Recognition of a bacterial monooxygenase by a designed nanobody

The target was an antibiotic biosynthesis monooxygenase from Tranquillimonas rosea, possibly a single domain of the full protein. Its site was largely helical, with acidic side chains surrounding a few nonpolar and basic ones.

Target sequence: MMLARVTPYKMKPDSRDAAIEIMNELKSDILDLPGMVRFINVWGQDGNGYVISLIDESAAKDTDPERIKALWGHFREHLQGMPEPQTGEVIAHWEKAATPAQ

Starting nanobody: QVQLQESGGGLVQPGGSLRLSCAASGSTFSISRIGWYRQVPGKERELVATIFRSGKTLFADSARGRFTISRGNAKNTVYLQMNNLKPEDTAVYYCWSMDRSRGGRVTWGQGTQVTVSS

Structure prediction before any mutation:
Amino acid sequence: MMLARVTPYKMKPDSRDAAIEIMNELKSDILDLPGMVRFINVWGQDGNGYVISLIDESAAKDTDPERIKALWGHFREHLQGMPEPQTGEVIAHWEKAATPAQ
Amino acid sequence: QVQLQESGGGLVQPGGSLRLSCAASGSTFSISRIGWYRQVPGKERELVATIFRSGKTLFADSARGRFTISRGNAKNTVYLQMNNLKPEDTAVYYCWSMDRSRGGRVTWGQGTQVTVSS
Repeated sequence: MMLARVTPYKMKPDSRDAAIEIMNELKSDILDLPGMVRFINVWGQDGNGYVISLIDESAAKDTDPERIKALWGHFREHLQGMPEPQTGEVIAHWEKAATPAQ
Repeated sequence: QVQLQESGGGLVQPGGSLRLSCAASGSTFSISRIGWYRQVPGKERELVATIFRSGKTLFADSARGRFTISRGNAKNTVYLQMNNLKPEDTAVYYCWSMDRSRGGRVTWGQGTQVTVSS
């Protein structure tokens, strides 16, 4: 079963470039999370944004929760509050033709 | 599995310096990152410093400008140099690592006490 974990976050408005740099340094750690299918980080207005992760639930059973917490810990000085994830079942996941197979 | 051993903690006067060491052993080639957290009793662990694979560093605001983090050359050792220590820096300091393998985990050392007091 595929799940989506959507994590709204609020960062200081001037933290965009720093957050991108940190996120890029963590890319392999994020993509190596068990069950990770797709990771999208959306920077909105005034530092309000969200992370969207598509997760294969069966493969994600072995994920150490502390690993996810430690990843968020790298953004501590930029965060204006601890992000709280929301999880749901993916009931539609469509891609336009010519997208590489995943 | 990776094992982490901290050393270098102790009692120091305000304004003093300490150098913490973290030696990693075991399957260390899988470590993607190593760094330092600290914990004051009754509070959550907070990131103090980390060094990324690229060599770039990240510091908590409270540590920036006073602390530096470095990696030993051919050794799986990370150092935290702490200068101009303040009573607020009193905590148990933990070395931690993140394993790049799919089933990998965060690994913590046992901690080393740093006490800044006159």

Residues are numbered sequentially along each chain rather than by an antibody scheme. All structures and changes in binding were computed, and none was checked by experiment.

In the starting model, the nanobody's CDR1 met target D29 and H74, CDR2 lay against E21, I22, E25 and H74, and CDR3 ran along the stretch from D64 to H74. Each variant was compared with the parent sequence, the best design up to that point. Mutations always refer to the nanobody.

R102P, in CDR3, was predicted to be beneficial. The arginine had made a backbone hydrogen bond with target R67, whereas proline only grazed R67 and P34. Elsewhere, nanobody W96 gained contact with target A70, and nanobody R100 with D32. The gain may have come from these adjustments or a stiffer loop, since the local contacts did not explain it. The variant became the parent sequence.

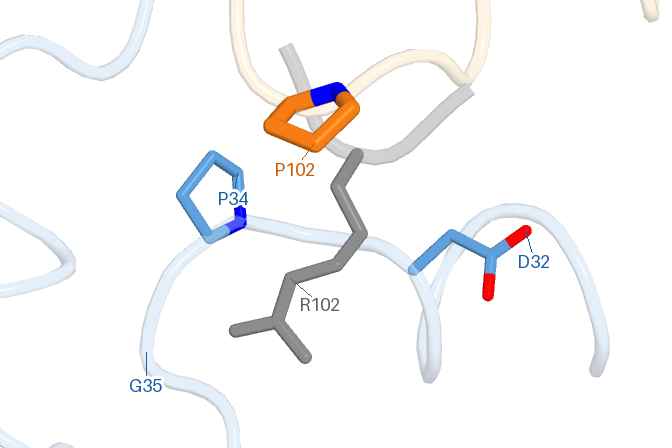
R102P near target D32, P34 and G35, with the old side chain gray, the new one orange and target residues blue. The close-ups each come from a single predicted structure, whose polar contacts are dashed; the text goes by what most predictions agree on, which may be fewer bonds.

L58Q/D99P came out ahead in the prediction. In CDR2, glutamine kept leucine's packing against target I22 and H74 and added a hydrogen bond to the H74 backbone. In CDR3, proline packed against target R67, which aspartate had scarcely reached. Nanobody K56 also switched its salt bridge from E21 to E25. Either mutation could have supplied the benefit, and both were carried forward.

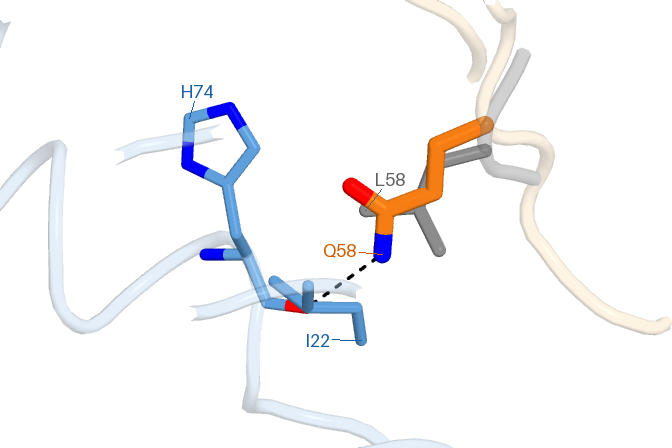
L58Q with target I22 and H74.

R33Y/T50Q was predicted to be deleterious. Tyrosine in CDR1 kept a hydrogen bond to target H74 and packed against L26, D29 and H74, but gave up arginine's salt bridge to D29. Glutamine in CDR2 bonded to H74, which threonine had only brushed. However, nanobody F52 lost H74 and the framework lost R76, suggesting that the larger newcomers displaced useful contacts.

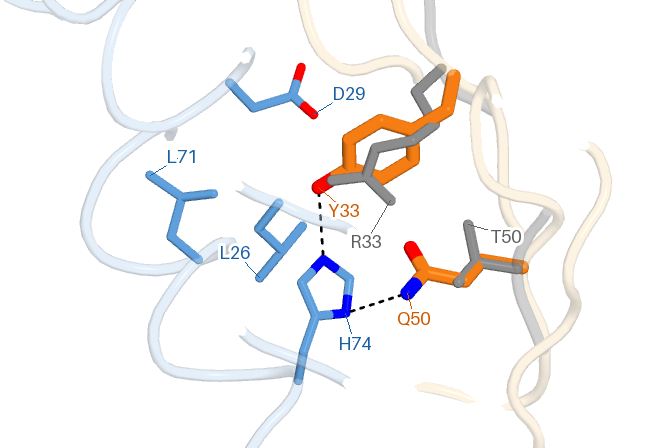
R33Y/T50Q with target L26, D29, L71 and H74.

P102Y/R105D fell far behind in the prediction and yielded no reliable bound structure. In the parent sequence, P102 now rested on target P34 and made a backbone hydrogen bond with R67, while R105 formed a salt bridge with D64. Aspartate facing D64 would be repelled, and tyrosine might have been too bulky, but the two effects could not be separated.

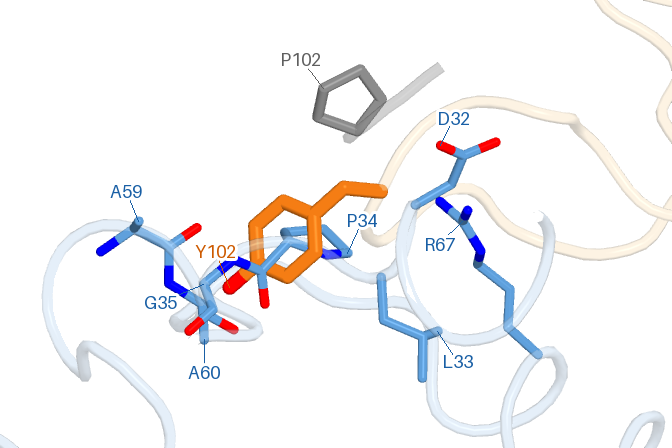
P102Y laid onto the earlier design's pose, near target D32, P34 and R67.

F52N/P102N was predicted to be strongly deleterious. The CDR2 phenylalanine had spanned target E25, L26 and H74, whereas asparagine offered just a hydrogen bond to E25. N102 still touched P34 but lacked the backbone bond with R67. A small amide was plausibly a poor substitute for a broad aromatic face, although both positions lost contacts.

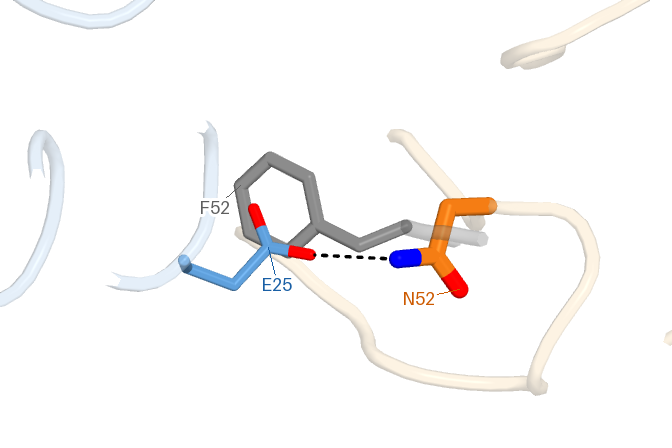
F52N beside target E25, with the old binder laid onto the new pose.

R53S/S54G came out behind in the prediction. Nanobody R53 had formed a salt bridge with target D29, and S54 a hydrogen bond with E25. Neither replacement held a steady contact, so CDR2 lost both a charge and a hydroxyl suited to this acidic helix.

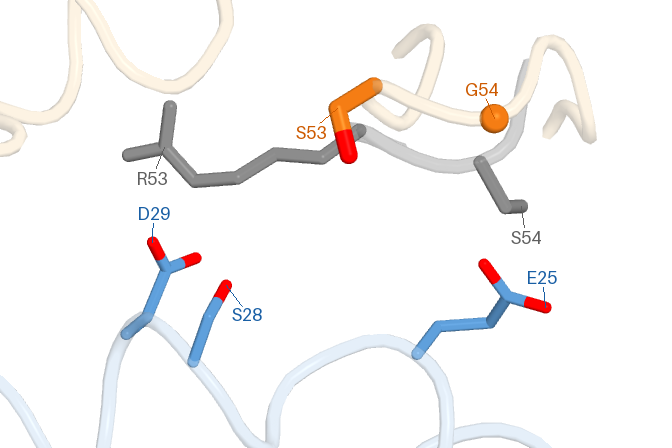
R53S/S54G near target E25, S28 and D29.

For S54T/K56R, the predicted outcome was strongly deleterious. Threonine preserved the hydrogen bond to target E25, while arginine moved the salt bridge from E25 to E21. Nanobody R45 and R100 also lost their bonds to target R76 and D32, respectively. These modest shifts did not clearly account for so large a penalty from two conservative mutations.

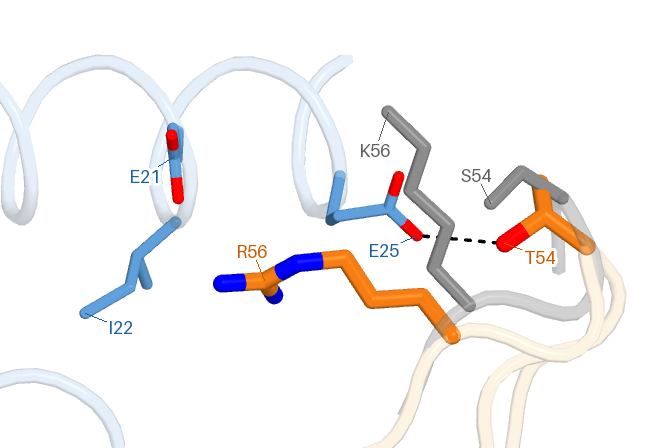
S54T/K56R with target E21, I22 and E25.

S54D/R105S came out far behind, and the prediction gave no dependable pose. Aspartate replaced a hydrogen-bond donor to target E25 with a like charge, and serine removed the salt bridge to D64. Either could have been costly on an acidic surface.

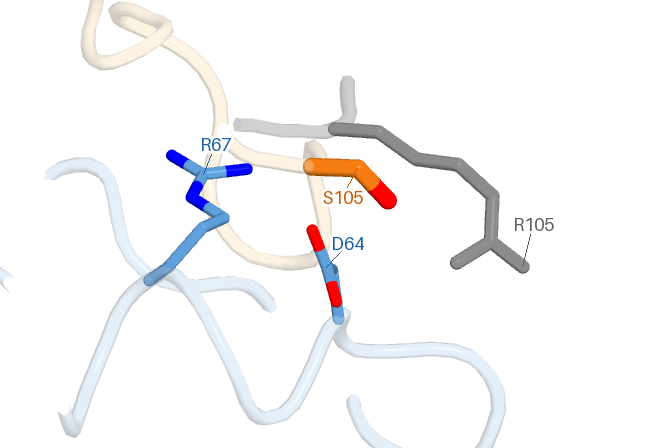
R105S laid onto the earlier design's pose, near target D64 and R67.

K56R/P102S was also predicted to be strongly deleterious, with no credible complex. It altered both the lysine paired with target E25 and the proline lying on P34. K56R had now appeared in two poor variants, but never alone.

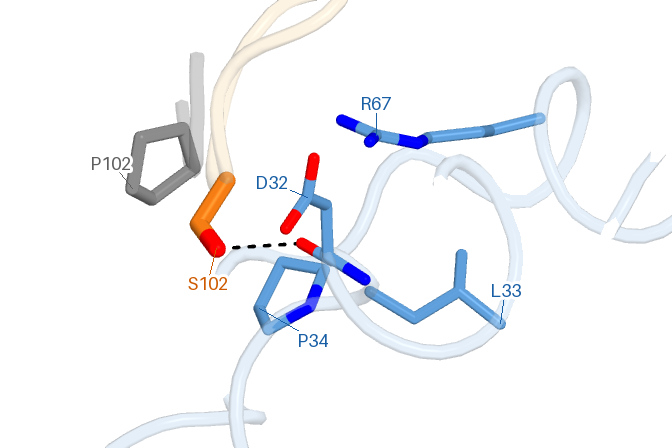
P102S near target D32, L33, P34 and R67.

P99D/V106S finished behind the parent sequence in the prediction. Proline had packed against target R67, while valine had packed against E66 and R67 and made a backbone hydrogen bond with D64. The nanobody adopted a different pose, in which D99 only skimmed H74 and S106 only skimmed R76. Nonpolar contact with the stems of charged side chains may have helped to position CDR3.

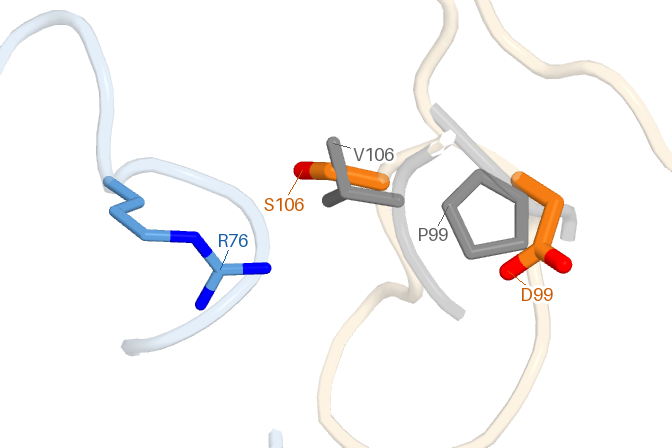
P99D/V106S near target R76, with the old binder laid onto the new pose.

With F52Q/P102R, predicted binding fell far behind and no convincing pose emerged. Glutamine removed the aromatic ring covering target E25, L26 and H74, while arginine replaced the proline beside P34 and R67. This pair alone could not show which mattered more.

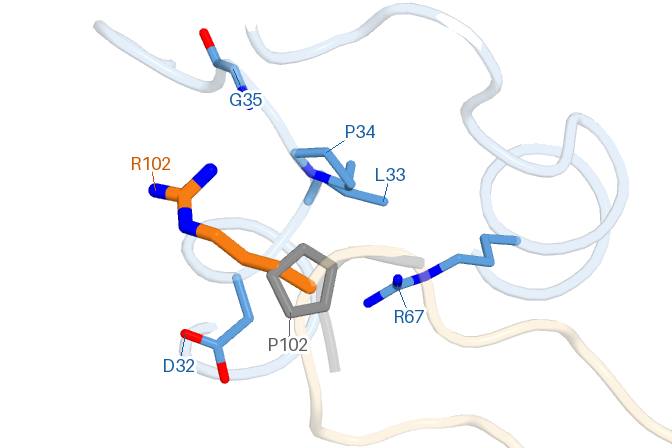
P102R near target D32, P34 and R67.

R33Q/G104S was predicted to be beneficial. Glutamine kept the hydrogen bond to target H74 and exchanged the D29 salt bridge for a hydrogen bond, so a neutral amide could serve both partners. S104 made a backbone hydrogen bond with R67, which glycine had hardly touched. Nanobody S32 regained a bond to D29, and R53 reached S28 and took over the D32 salt bridge from R100. The pair shared the credit and entered the parent sequence together.

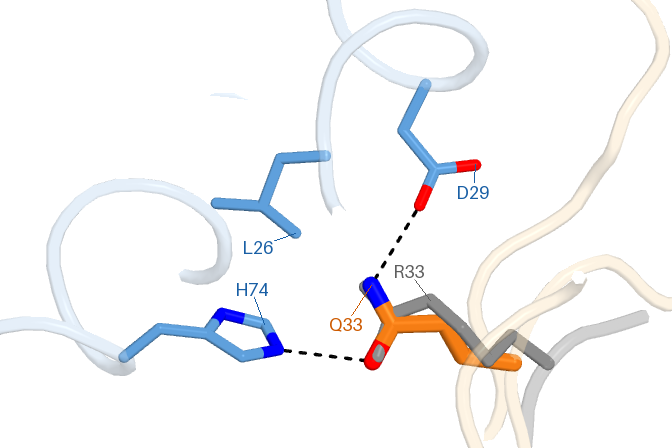
R33Q with target L26, D29 and H74.

F52L/S104N came out far behind in the prediction. Leucine retained none of phenylalanine's packing on target E25, L26 and H74, and asparagine lost the backbone bond with R67. Nanobody Q58 also left I22, and E46 lost its salt bridge to R76. Hydrophobicity alone might not have sufficed at position 52, though S104N clouded that inference.

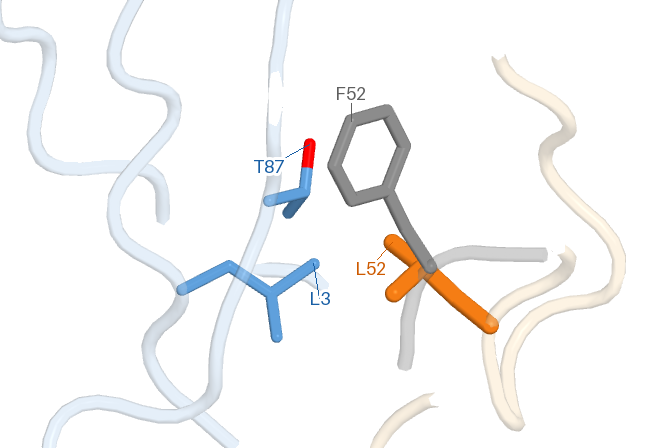
F52L with target L3 and T87, the old binder laid onto the new pose.

P102S/V106S was predicted to be strongly deleterious and could not be placed reliably on the target. The proline had packed against target D32 and P34, and the valine against E66 and R67. Two small polar residues probably left CDR3 with less packing surface and more flexibility.

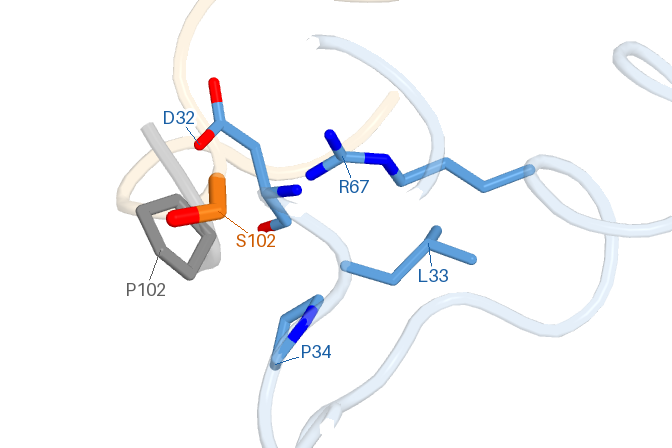
P102S beside target D32, L33, P34 and R67.

P102R by itself was predicted to be neutral. Arginine kept the packing on target P34 and the backbone bond with R67, although the D32 contact and the bond between nanobody P99 and R67 disappeared. Proline was thus dispensable in this background, despite its earlier benefit. This pointed to F52Q as the likelier liability in F52Q/P102R, although that variant had a different parent. The parent sequence kept its proline.

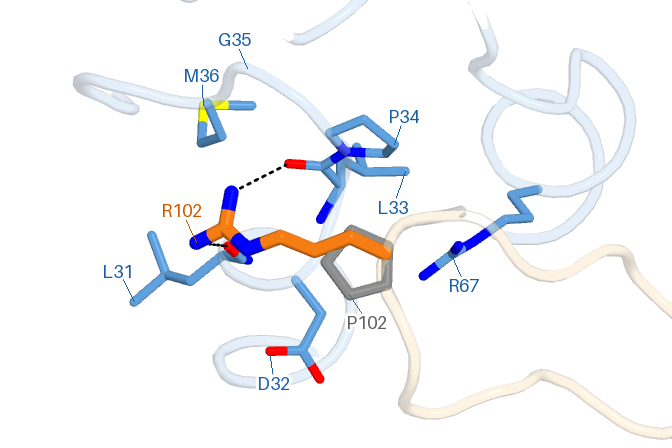
P102R with target D32, P34, M36 and R67.

P102V/R105N trailed far behind in the prediction. Valine touched target P34 but lost D32 and the backbone bond with R67. Asparagine still lay against D64 but could not form a salt bridge, and nanobody R53 lost its bridge to D29. As with the other replacements of R105, the missing charge was a plausible cause but was not isolated.

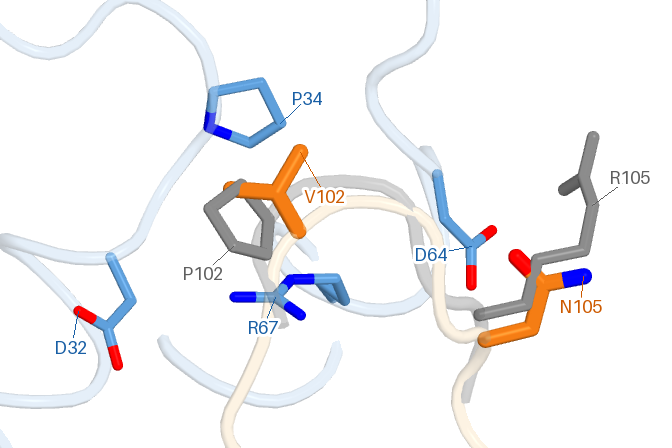
P102V/R105N with target D32, P34, D64 and R67.

S54V/P99L was predicted to be strongly deleterious, leaving no trustworthy pose. Valine could not donate serine's hydrogen bond to target E25. Leucine removed the backbone constraint of a proline that had both packed against R67 and shared a backbone bond with it. Either loss might have unsettled the complex.

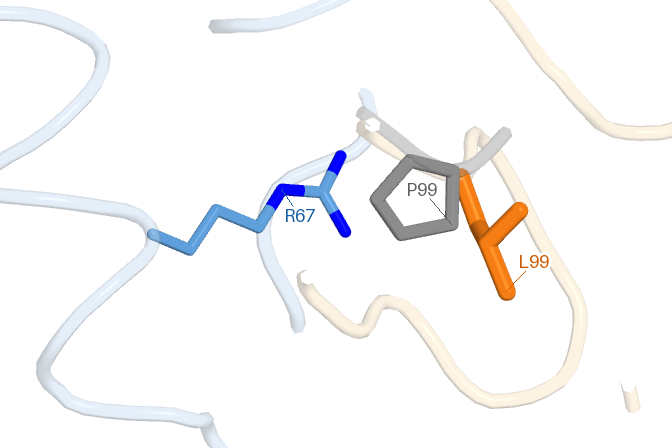
P99L beside target R67.

The best design overall was the one obtained with R33Q/G104S, which also carried L58Q, D99P and R102P. It came out far ahead of the starting nanobody in the prediction, and its interface was modelled with confidence.

Final nanobody: QVQLQESGGGLVQPGGSLRLSCAASGSTFSISQIGWYRQVPGKERELVATIFRSGKTQFADSARGRFTISRGNAKNTVYLQMNNLKPEDTAVYYCWSMPRSPGSRVTWGQGTQVTVSS

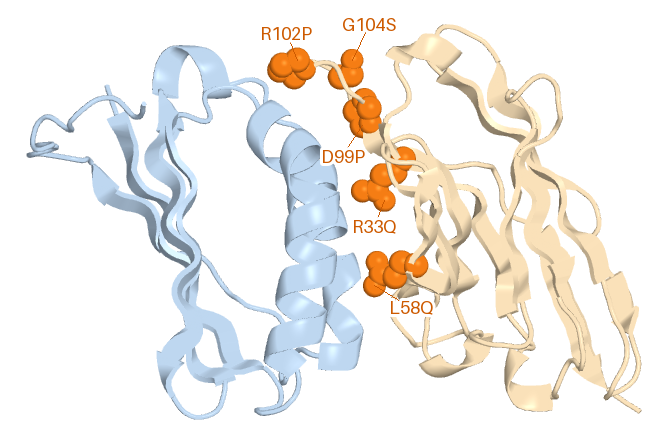
The final complex, with the target pale blue, the nanobody pale orange and side chains that differ from the start as orange spheres.

On the acidic helix from target E25 to D32, the predictions favored hydrogen-bond donors and positive charges: nanobody S32, Q33 and R53 toward D29, R53 also toward D32, and S54 and K56 toward E25. Around target H74 they favored an aromatic F52 that also covered L26, supported by L47 and W96, with glutamines at 33 and 58 providing hydrogen bonds. Along target R67 they favored a CDR3 rich in backbone hydrogen bonds, with proline at 99, serine at 104, proline or arginine at 102, nonpolar M98 and V106, and arginine at 105 to pair with D64.

The predictions disfavored variants that removed the ring at 52, placed acids opposite target E25 or D64, added bulk at both 33 and 50, or replaced P99 or V106. Even conservative changes at 54 and 56 fared poorly. Because most mutations were made in pairs, these preferences were firmer for the combinations than for any single residue.